User: The target is a sporulation protein from Butyrivibrio, possibly just one domain of it: MKEFSPIITIHGNKELYIENFKKIYELRNELVKIMTDESIVNIKGNNLYVEYMNDSDIKIIGNLSEVKLSEV
The starting binder is an antibody Fv: VH: EVQLVESGGGLVQPGRSLRLSCTTSGFTFSDSLMSWFRQAPGKGLEWVGFIFNKGLRYTAEYAAFVKGRFTISRDDSRSIAYLQMTSLKPEDTAVYYCSRADESLFGFEYWGQGTLVTVSS VL: DILMTQTPLSLSVTPGQPASISCKSSQSLLLARGIADLYWYLQKPGQSPQLLIYELSNRASGVPERFSGSGSGTDFTLKIRRVEAEDVGVYYCMQGSKAPLTFGQGTKVEIK

Modelled complex:
């Protein structure tokens, strides 16, 4: 059942925040993949980790070099 | 090749403690979510708990029946996951399996052979 | 907790015939259109579990094409198009949507 569209917010090249994410697919120092109901958010960089997360929202911090949306 | 080998099972009396180890090779352990499952003799599969990698600060989740008695930990430098069991009860008698998934999937593709824990007086 | 209910609990199949196993969840497992956090495992006699299907309908590596998964957000089916002798064992559905991860009771498949 669809509730809400994902909202992706990027502050500079240091922080990425996703509202209404579904699942973490990958969480590595240099690569994070987050599933939403519309796309997979592919985040490349270094020193990437989750600053906080709840049931629907996730914040990734580190040095961001690329953010790419791919099909689910 | 990916390998997971559980060890540390055996016969223990109720109320005692036991630590199981899951020794792994053939994959980047530090990137993986590691999970423990169990299966009582003649019964179905039951999830015990899992532990995230460093990216989620090694947080762990547990099934309700654990009630604080079991602790999952990991040593990324040695590629070993652990299940520390305390206050063991006869109903904890089971074959215990470790399994891996990446943080992104709960598709547990690789399983160890299991180690039997028998809790009996 | 999300309750997973499998039917039937036991299934006896003539080789070469189809088999179908149902799994129902007490809550929606939907992740996106056509994707649900539902997994199928097979445990052959004397062996550890093996992953057959992940995220509703994706076959795991090395799983024969005769296995297929389908379903909605709460009603799921594993089908074996033509059962072979090697398919004997206990099949489990599992949800990955919310901890605690939970399994169905298992369906024992036998050859008659």
């Amino acid at each position: 059942m669809k509730e809400f569209s994902p909202i992706i917010t990027i502050h500079g090249n240091k922080e990425l925040y996703i509202e209404n994410f579904k699942k973490i697919y990958e969480l590595r120092n240099e690569l994070v993949k987050i599933m939403t109901d519309e796309s997979i958010v592919n985040i490349k960089g270094n020193n990437l980790y989750v600053e906080y997360m709840n049931d629907s929202d996730i914040k990734i911090i580190g040095n961001l070099s690329e953010v790419k949306l791919s099909e689910v | 090749e990916v390998q997971l080998v559980e060890s540390g099972g055996g016969l223990v009396q109720p109320g005692r403690s036991l630590r199981l180890s899951c020794t792994t090779s053939g994959f980047t352990f530090s990137d993986s979510l590691m999970s423990w499952f169990r299966q009582a003799p003649g019964k179905g599969l039951e999830w015990v708990g899992f532990i995230f990698n460093k990216g989620l600060r090694y947080t762990a989740e547990y099934a309700a029946f654990v009630k604080g008695r079991f602790t999952i930990s990991r040593d990324d430098s040695r590629s070993i996951a652990y299940l520390q069991m305390t206050s063991l009860k006869p109903e904890d008698t089971a074959v215990y399996y470790c399994s891996r998934a990446d943080e992104s999937l709960f598709g547990f593709e690789y399983w160890g052979q299991g180690t039997l824990v028998t809790v009996s007086s | 907790d999300i309750l997973m209910t499998q039917t039937p609990l036991s299934l006896s199949v003539t080789p070469g015939q189809p088999a179908s196993i149902s799994c129902k969840s007490s809550q929606s497992l939907l992740l996106a259109r056509g994707i649900a956090d539902l997994y199928w495992y097979l445990q052959k006699p004397g062996q550890s579990p093996q992953l057959l299907i992940y995220e509703l309908s994706n076959r795991a590596s090395g799983v024969p094409e005769r296995f297929s998964g389908s379903g909605s957000g709460t009603d799921f089916t594993l089908k074996i198009r033509r059962v072979e002798a090697e398919d004997v064992g206990v099949y489990y559905c599992m949800q990955g949507s919310k901890a605690p991860l939970t399994f169905g009771q298992g369906t024992k498949v036998e050859i008659k």
Where do they meet?

Advisor: Mostly along the target's strands, at K22 through R28, M35, Y49, V50 and M53, plus loop residues D37 and V72. Heavy-chain CDR-H2 lies against target L27, V50 and M53, CDR-H3 meets target Y25, and the light chain surrounds target K23.

Numbering is sequential along each chain, not by an antibody scheme. All structures and outcomes here are computed rather than measured. Each step is compared with the template, the best design so far.

User: In CDR-H3, heavy-chain L105 grazes target K23, I24 and Y25. What does L105F do?

Advisor: It ranks higher and enters the template. F105 packs against target I24, so the larger ring probably fills space that leucine leaves open.

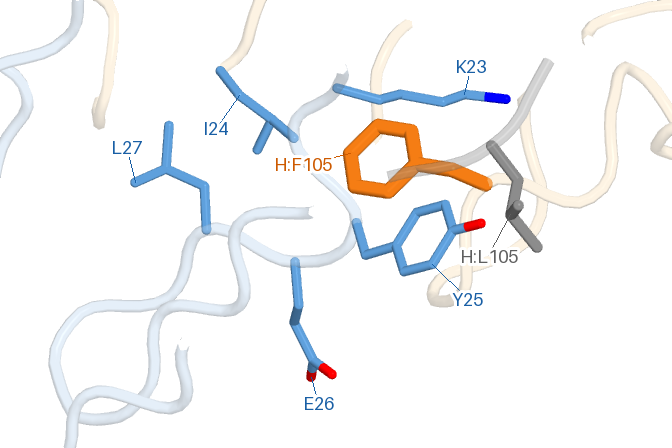
Heavy-chain L105F beside target K23 through L27, with the old side chain gray, the new one orange and target residues blue. In every panel, a dashed line is a polar contact in that particular model; only those that persist from model to model count as bonds in the text.

User: Heavy-chain S104 now only brushes target Y25. What about S104V?

Advisor: Computed binding is essentially unchanged, so serine stays. Valine makes only glancing contact with target K23 and Y25, apparently too little to matter.

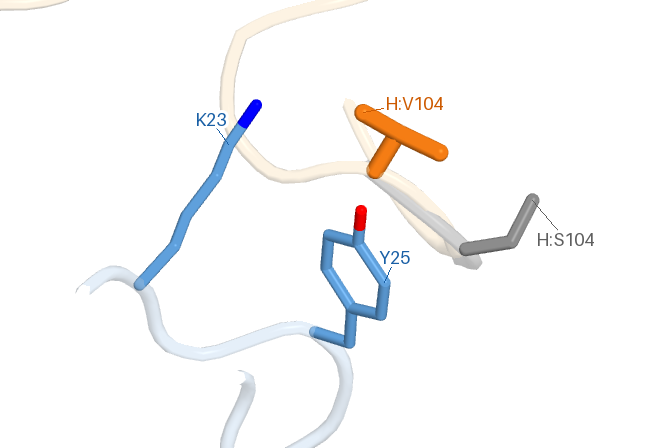
Heavy-chain S104V with target K23 and Y25.

User: Heavy-chain D31, in CDR-H1, rests against target R28. How does D31N fare?

Advisor: It ranks about level, and the template keeps aspartate. Asparagine rests against R28 too, suggesting that this contact depends little on charge.

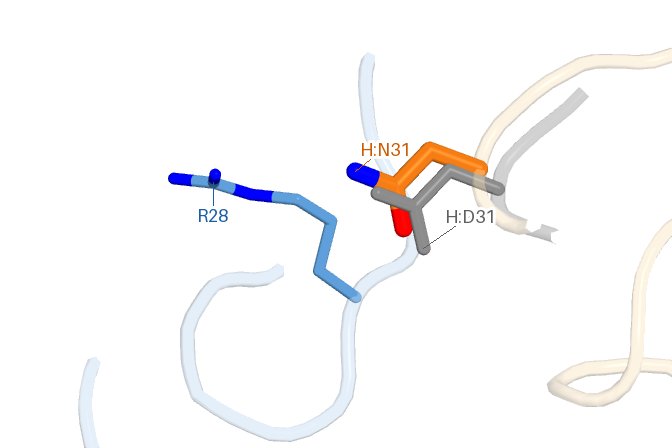
Heavy-chain D31N with target R28.

User: Light-chain D37, in CDR-L1, packs against target K23 and forms a salt bridge with it. What happens with D37A?

Advisor: Computed binding goes down sharply, and D37 stays. The antibody has no reliable predicted placement. Alanine cannot pair with lysine's positive charge, so that salt bridge is probably an anchor.

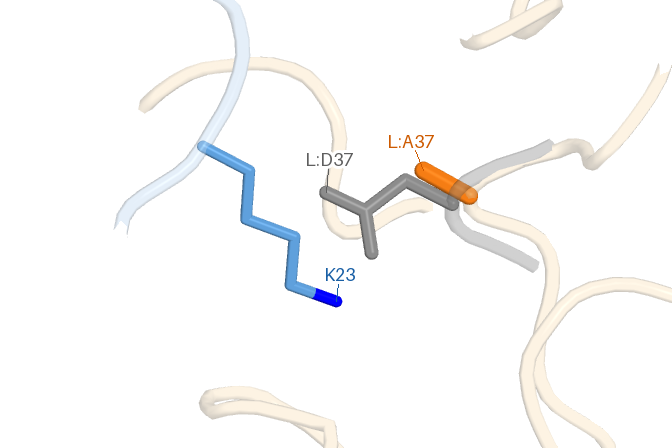
Light-chain D37A with target K23.

User: Heavy-chain R57 hydrogen-bonds to the backbone of target V50, and heavy-chain E103 sits near the like-charged target E26. What about R57Q+E103H?

Advisor: The predicted effect is positive, and both join the template. Q57 keeps the V50 bond, H103 has no stable target contact, and heavy-chain S104 now packs against target K23 and Y25. Relief of repulsion with E26 is plausible, but neither replacement can be credited alone.

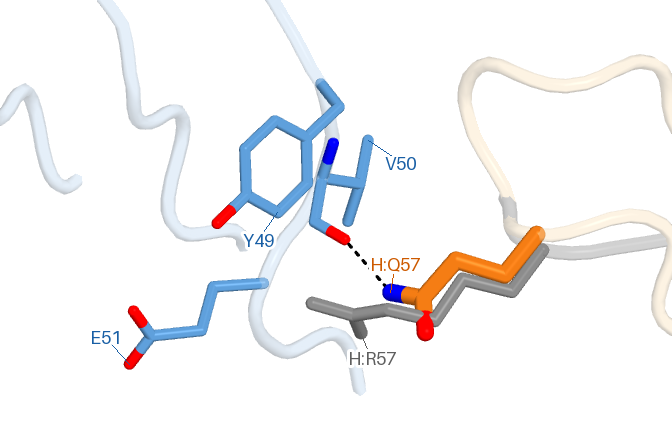
Heavy-chain R57Q with target Y49, V50 and E51.

User: Heavy-chain Q57 bonds to target V50, and light-chain D37 pairs with target K23. How does heavy-chain Q57H + light-chain D37L do?

Advisor: It ranks far lower, and neither is kept. The complex is too uncertain to read contacts from. Losing the aspartate could suffice, as with D37A, leaving histidine's effect unknown.

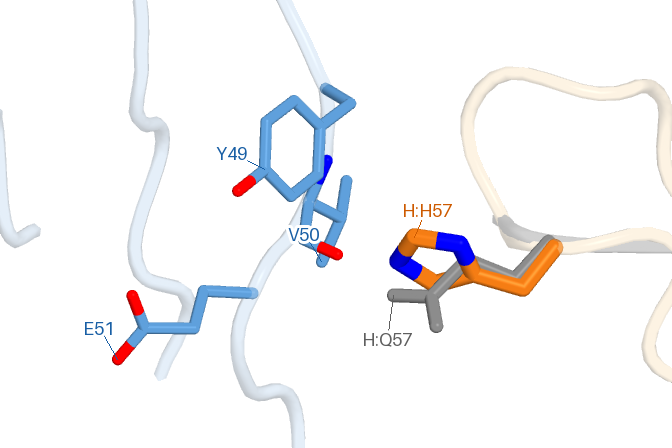
Heavy-chain Q57H overlaid on the template's pose, with target Y49, V50 and E51.

User: Heavy-chain G55, in CDR-H2, makes a backbone-to-backbone hydrogen bond with target V50. And G55S?

Advisor: Computed binding goes down, so glycine remains. Serine keeps the bond and adds contact with target L27, but target K23 loses its packing with heavy-chain S104 and its salt bridge with light-chain E55. A side chain here may nudge the antibody out of position.

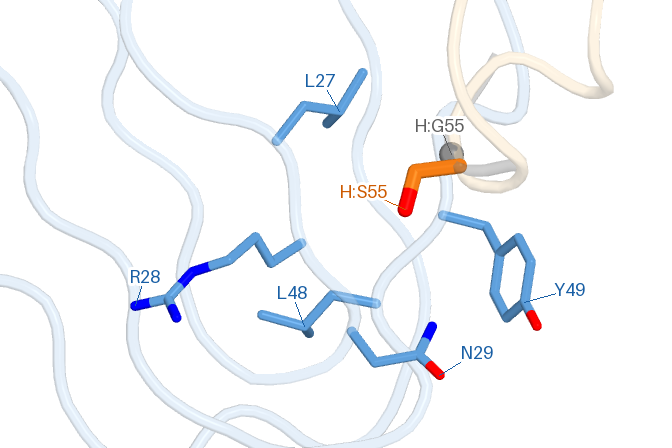
Heavy-chain G55S with target L27, R28, N29, L48 and Y49.

User: In this template, heavy-chain S104 has a backbone hydrogen bond to target K23 and packs against K23 and Y25. What does S104V do here?

Advisor: It ranks higher and is carried forward. Valine packs against target Y25, a reasonable partner for a nonpolar side chain. The same replacement is neutral before R57Q+E103H, so its value seems to depend on its surroundings, though the contacts alone don't explain the gain.

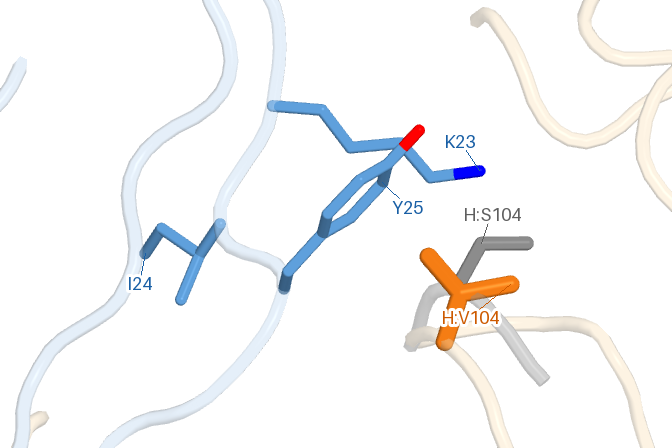
Heavy-chain S104V with target K23, I24 and Y25.

User: Neither heavy-chain F52, in CDR-H2, nor G107, in CDR-H3, touches the target consistently. What about F52Y+G107A?

Advisor: Computed binding goes up, and the template takes both. Y52 just reaches target M53, while A107 makes no lasting contact. That explains little. Alanine might stiffen its loop, but the two effects cannot be separated.

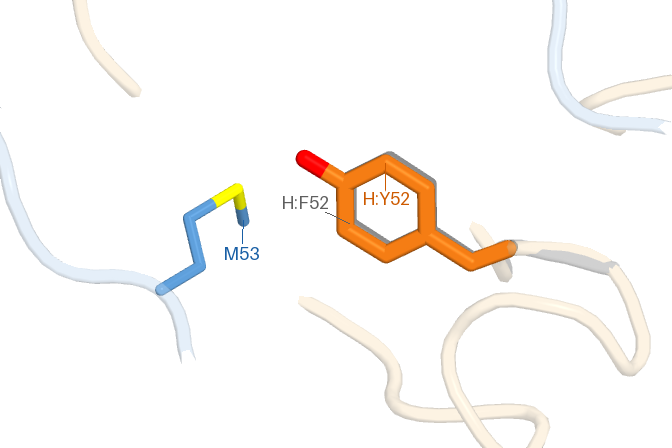
Heavy-chain F52Y with target M53.

User: Heavy-chain G55 bonds to target V50, and heavy-chain H103 now hydrogen-bonds to target E26. How does G55A+H103Y compare?

Advisor: The predicted effect is negative, so the template stands. A55 keeps the backbone bond and touches target L27 and Y49, while Y103 packs against E26 without the hydrogen bond. Either could be responsible, although G55S also suggests that glycine suits position 55.

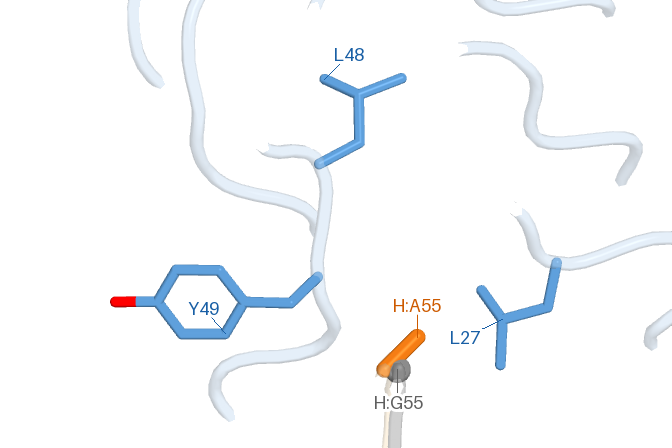
Heavy-chain G55A with target L27, L48 and Y49.

User: Light-chain L31 packs against target M35. Light-chain E55, in CDR-L2, forms a salt bridge with target K23 and both hydrogen-bonds to and packs against Y25. What about L31R+E55L?

Advisor: The pair ranks much lower and is dropped. No dependable binding arrangement emerges. Adding a positive charge near K23 while removing a negative one probably disfavors that lysine, though the blame cannot be divided.

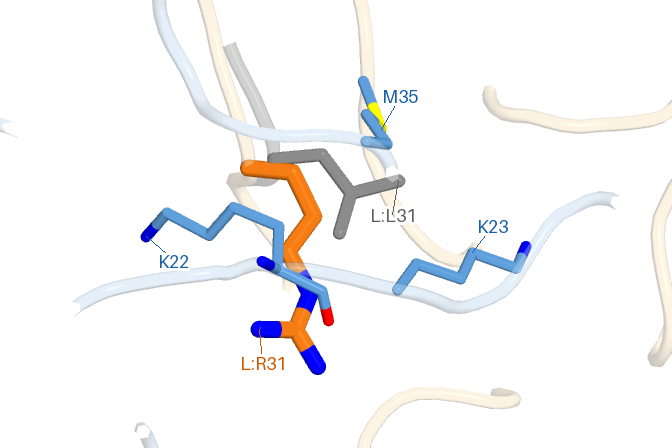
Light-chain L31R overlaid on the template's pose, with target K22, K23 and M35.

User: Heavy-chain V104 lies against target Y25, and light-chain L31 against target M35. What does heavy-chain V104A + light-chain L31D give?

Advisor: A large negative predicted effect, so both originals stay. The antibody's placement is uncertain. Alanine offers Y25 less surface and aspartate is a poor match for methionine, so either may contribute.

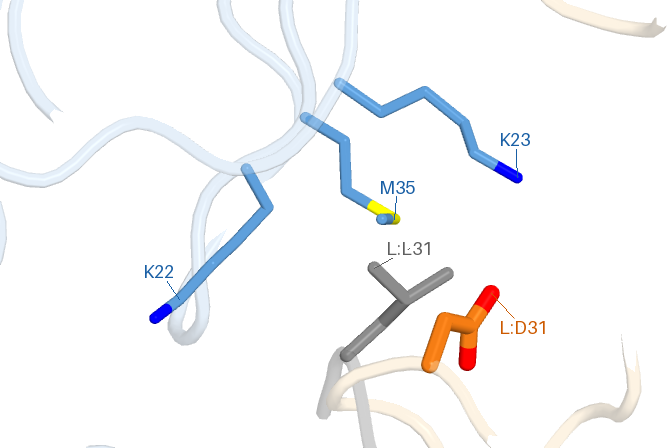
Light-chain L31D with target K22, K23 and M35.

User: And light-chain L31F alone, at that same contact with target M35?

Advisor: Computed binding goes down steeply, and leucine is retained. The ring packs against target K23 and M35, but light-chain A32 loses target D37, light-chain I35 loses M35, and heavy-chain F105 loses its backbone bond to K23. Being nonpolar is apparently not enough, and the ring may displace its neighbors.

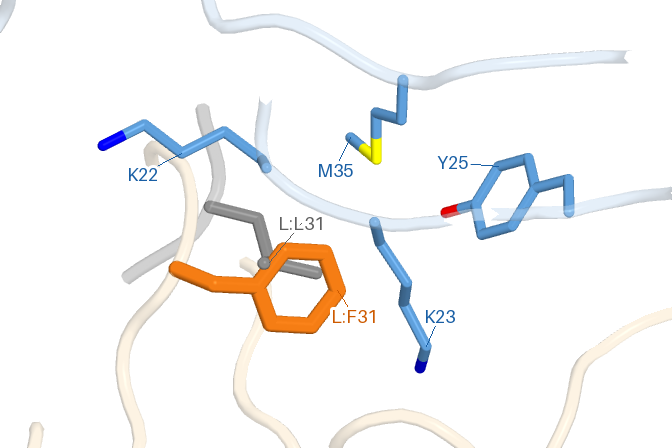
Light-chain L31F with target K22, K23, Y25 and M35.

User: What about E55S alone, at the light-chain glutamate holding target K23 and Y25?

Advisor: It ranks far lower, leaving the template as it is. Serine has no steady hold on the target. Target K23 loses hydrogen bonds with heavy-chain F105 and light-chain Y39, and light-chain A32 leaves target D37. New bonds appear, from light-chain G96 to K23 and heavy-chain D31 to the target N29 backbone, but don't compensate. Glutamate's reach and charge probably organize this area.

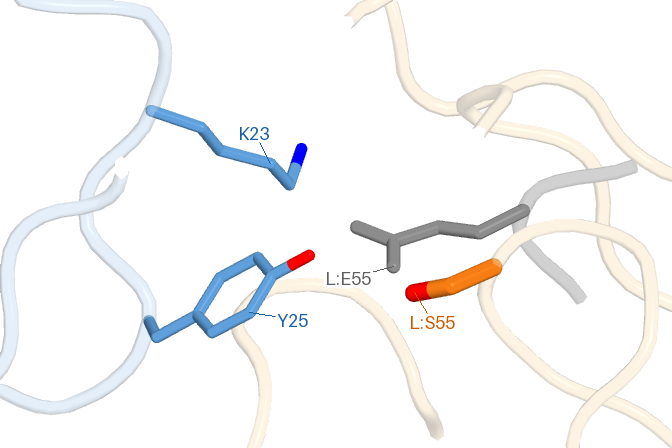
Light-chain E55S with target K23 and Y25.

User: Heavy-chain Y52 grazes target M53, and light-chain E55 engages target K23 and Y25. How does heavy-chain Y52W + light-chain E55W fare?

Advisor: The predicted effect is strongly negative, and neither is adopted. W52 has no steady contact. W55 packs against target Y25 and M35, and heavy-chain F105 gains Y25, E26 and L27. However, the salt bridge disappears, along with the same three neighboring contacts lost with E55S. Extra packing seems not to replace the charge pair, though W52 may also contribute.

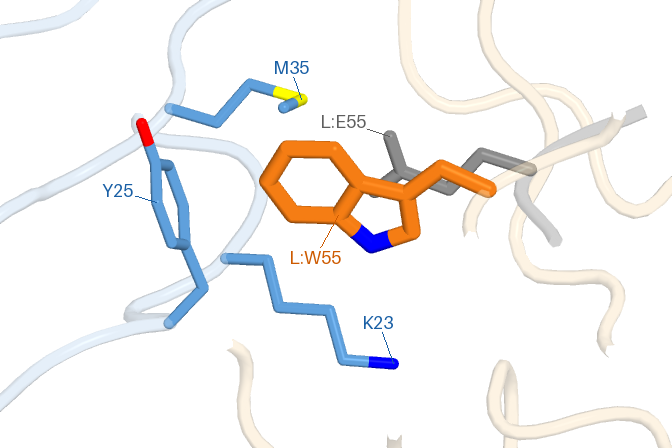
Light-chain E55W with target K23, Y25 and M35.

User: Which design is best overall?

Advisor: The one with heavy-chain F52Y+R57Q+E103H+S104V+L105F+G107A and the original light chain. It ranks far higher than the start, with a confidently predicted interface: VH: EVQLVESGGGLVQPGRSLRLSCTTSGFTFSDSLMSWFRQAPGKGLEWVGFIYNKGLQYTAEYAAFVKGRFTISRDDSRSIAYLQMTSLKPEDTAVYYCSRADHVFFAFEYWGQGTLVTVSS VL: DILMTQTPLSLSVTPGQPASISCKSSQSLLLARGIADLYWYLQKPGQSPQLLIYELSNRASGVPERFSGSGSGTDFTLKIRRVEAEDVGVYYCMQGSKAPLTFGQGTKVEIK

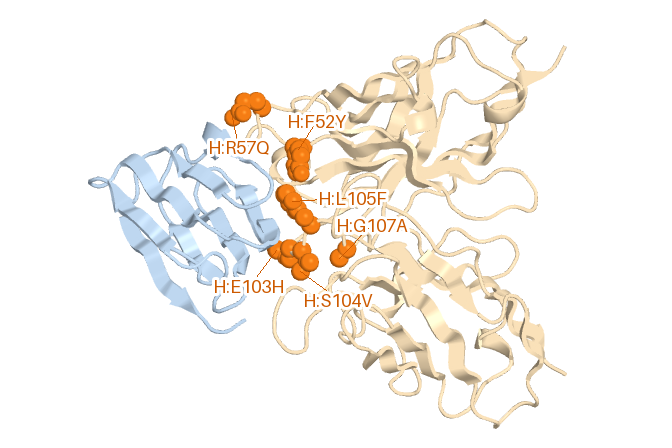
The whole final complex, target pale blue and binder pale orange, with side chains that differ from the start as orange spheres.

User: What does this target want from a binder?

Advisor: Above all, the predictions favor acidic partners for target K23: light-chain D37 and E55, supported by a hydrogen bond from light-chain Y39. E55 also holds target Y25. Against target M35, they favor a medium-sized aliphatic residue, light-chain L31.

In the heavy chain, they favor nonpolar V104 and F105 against target Y25 and I24. Neutral, polar H103 faces target E26 and Q57 bonds to the V50 backbone, though their benefit is seen only jointly, as is that of Y52 and A107. Glycine is preferred at heavy-chain 55, also bonding to V50, while heavy-chain L56 and N53 keep their contacts around target L27 but are never varied. Heavy-chain 31 accepts aspartate or asparagine.

The predictions disfavor removing either acid beside target K23, putting an aromatic ring or probably a charge at light-chain 31, and adding a side chain at heavy-chain 55.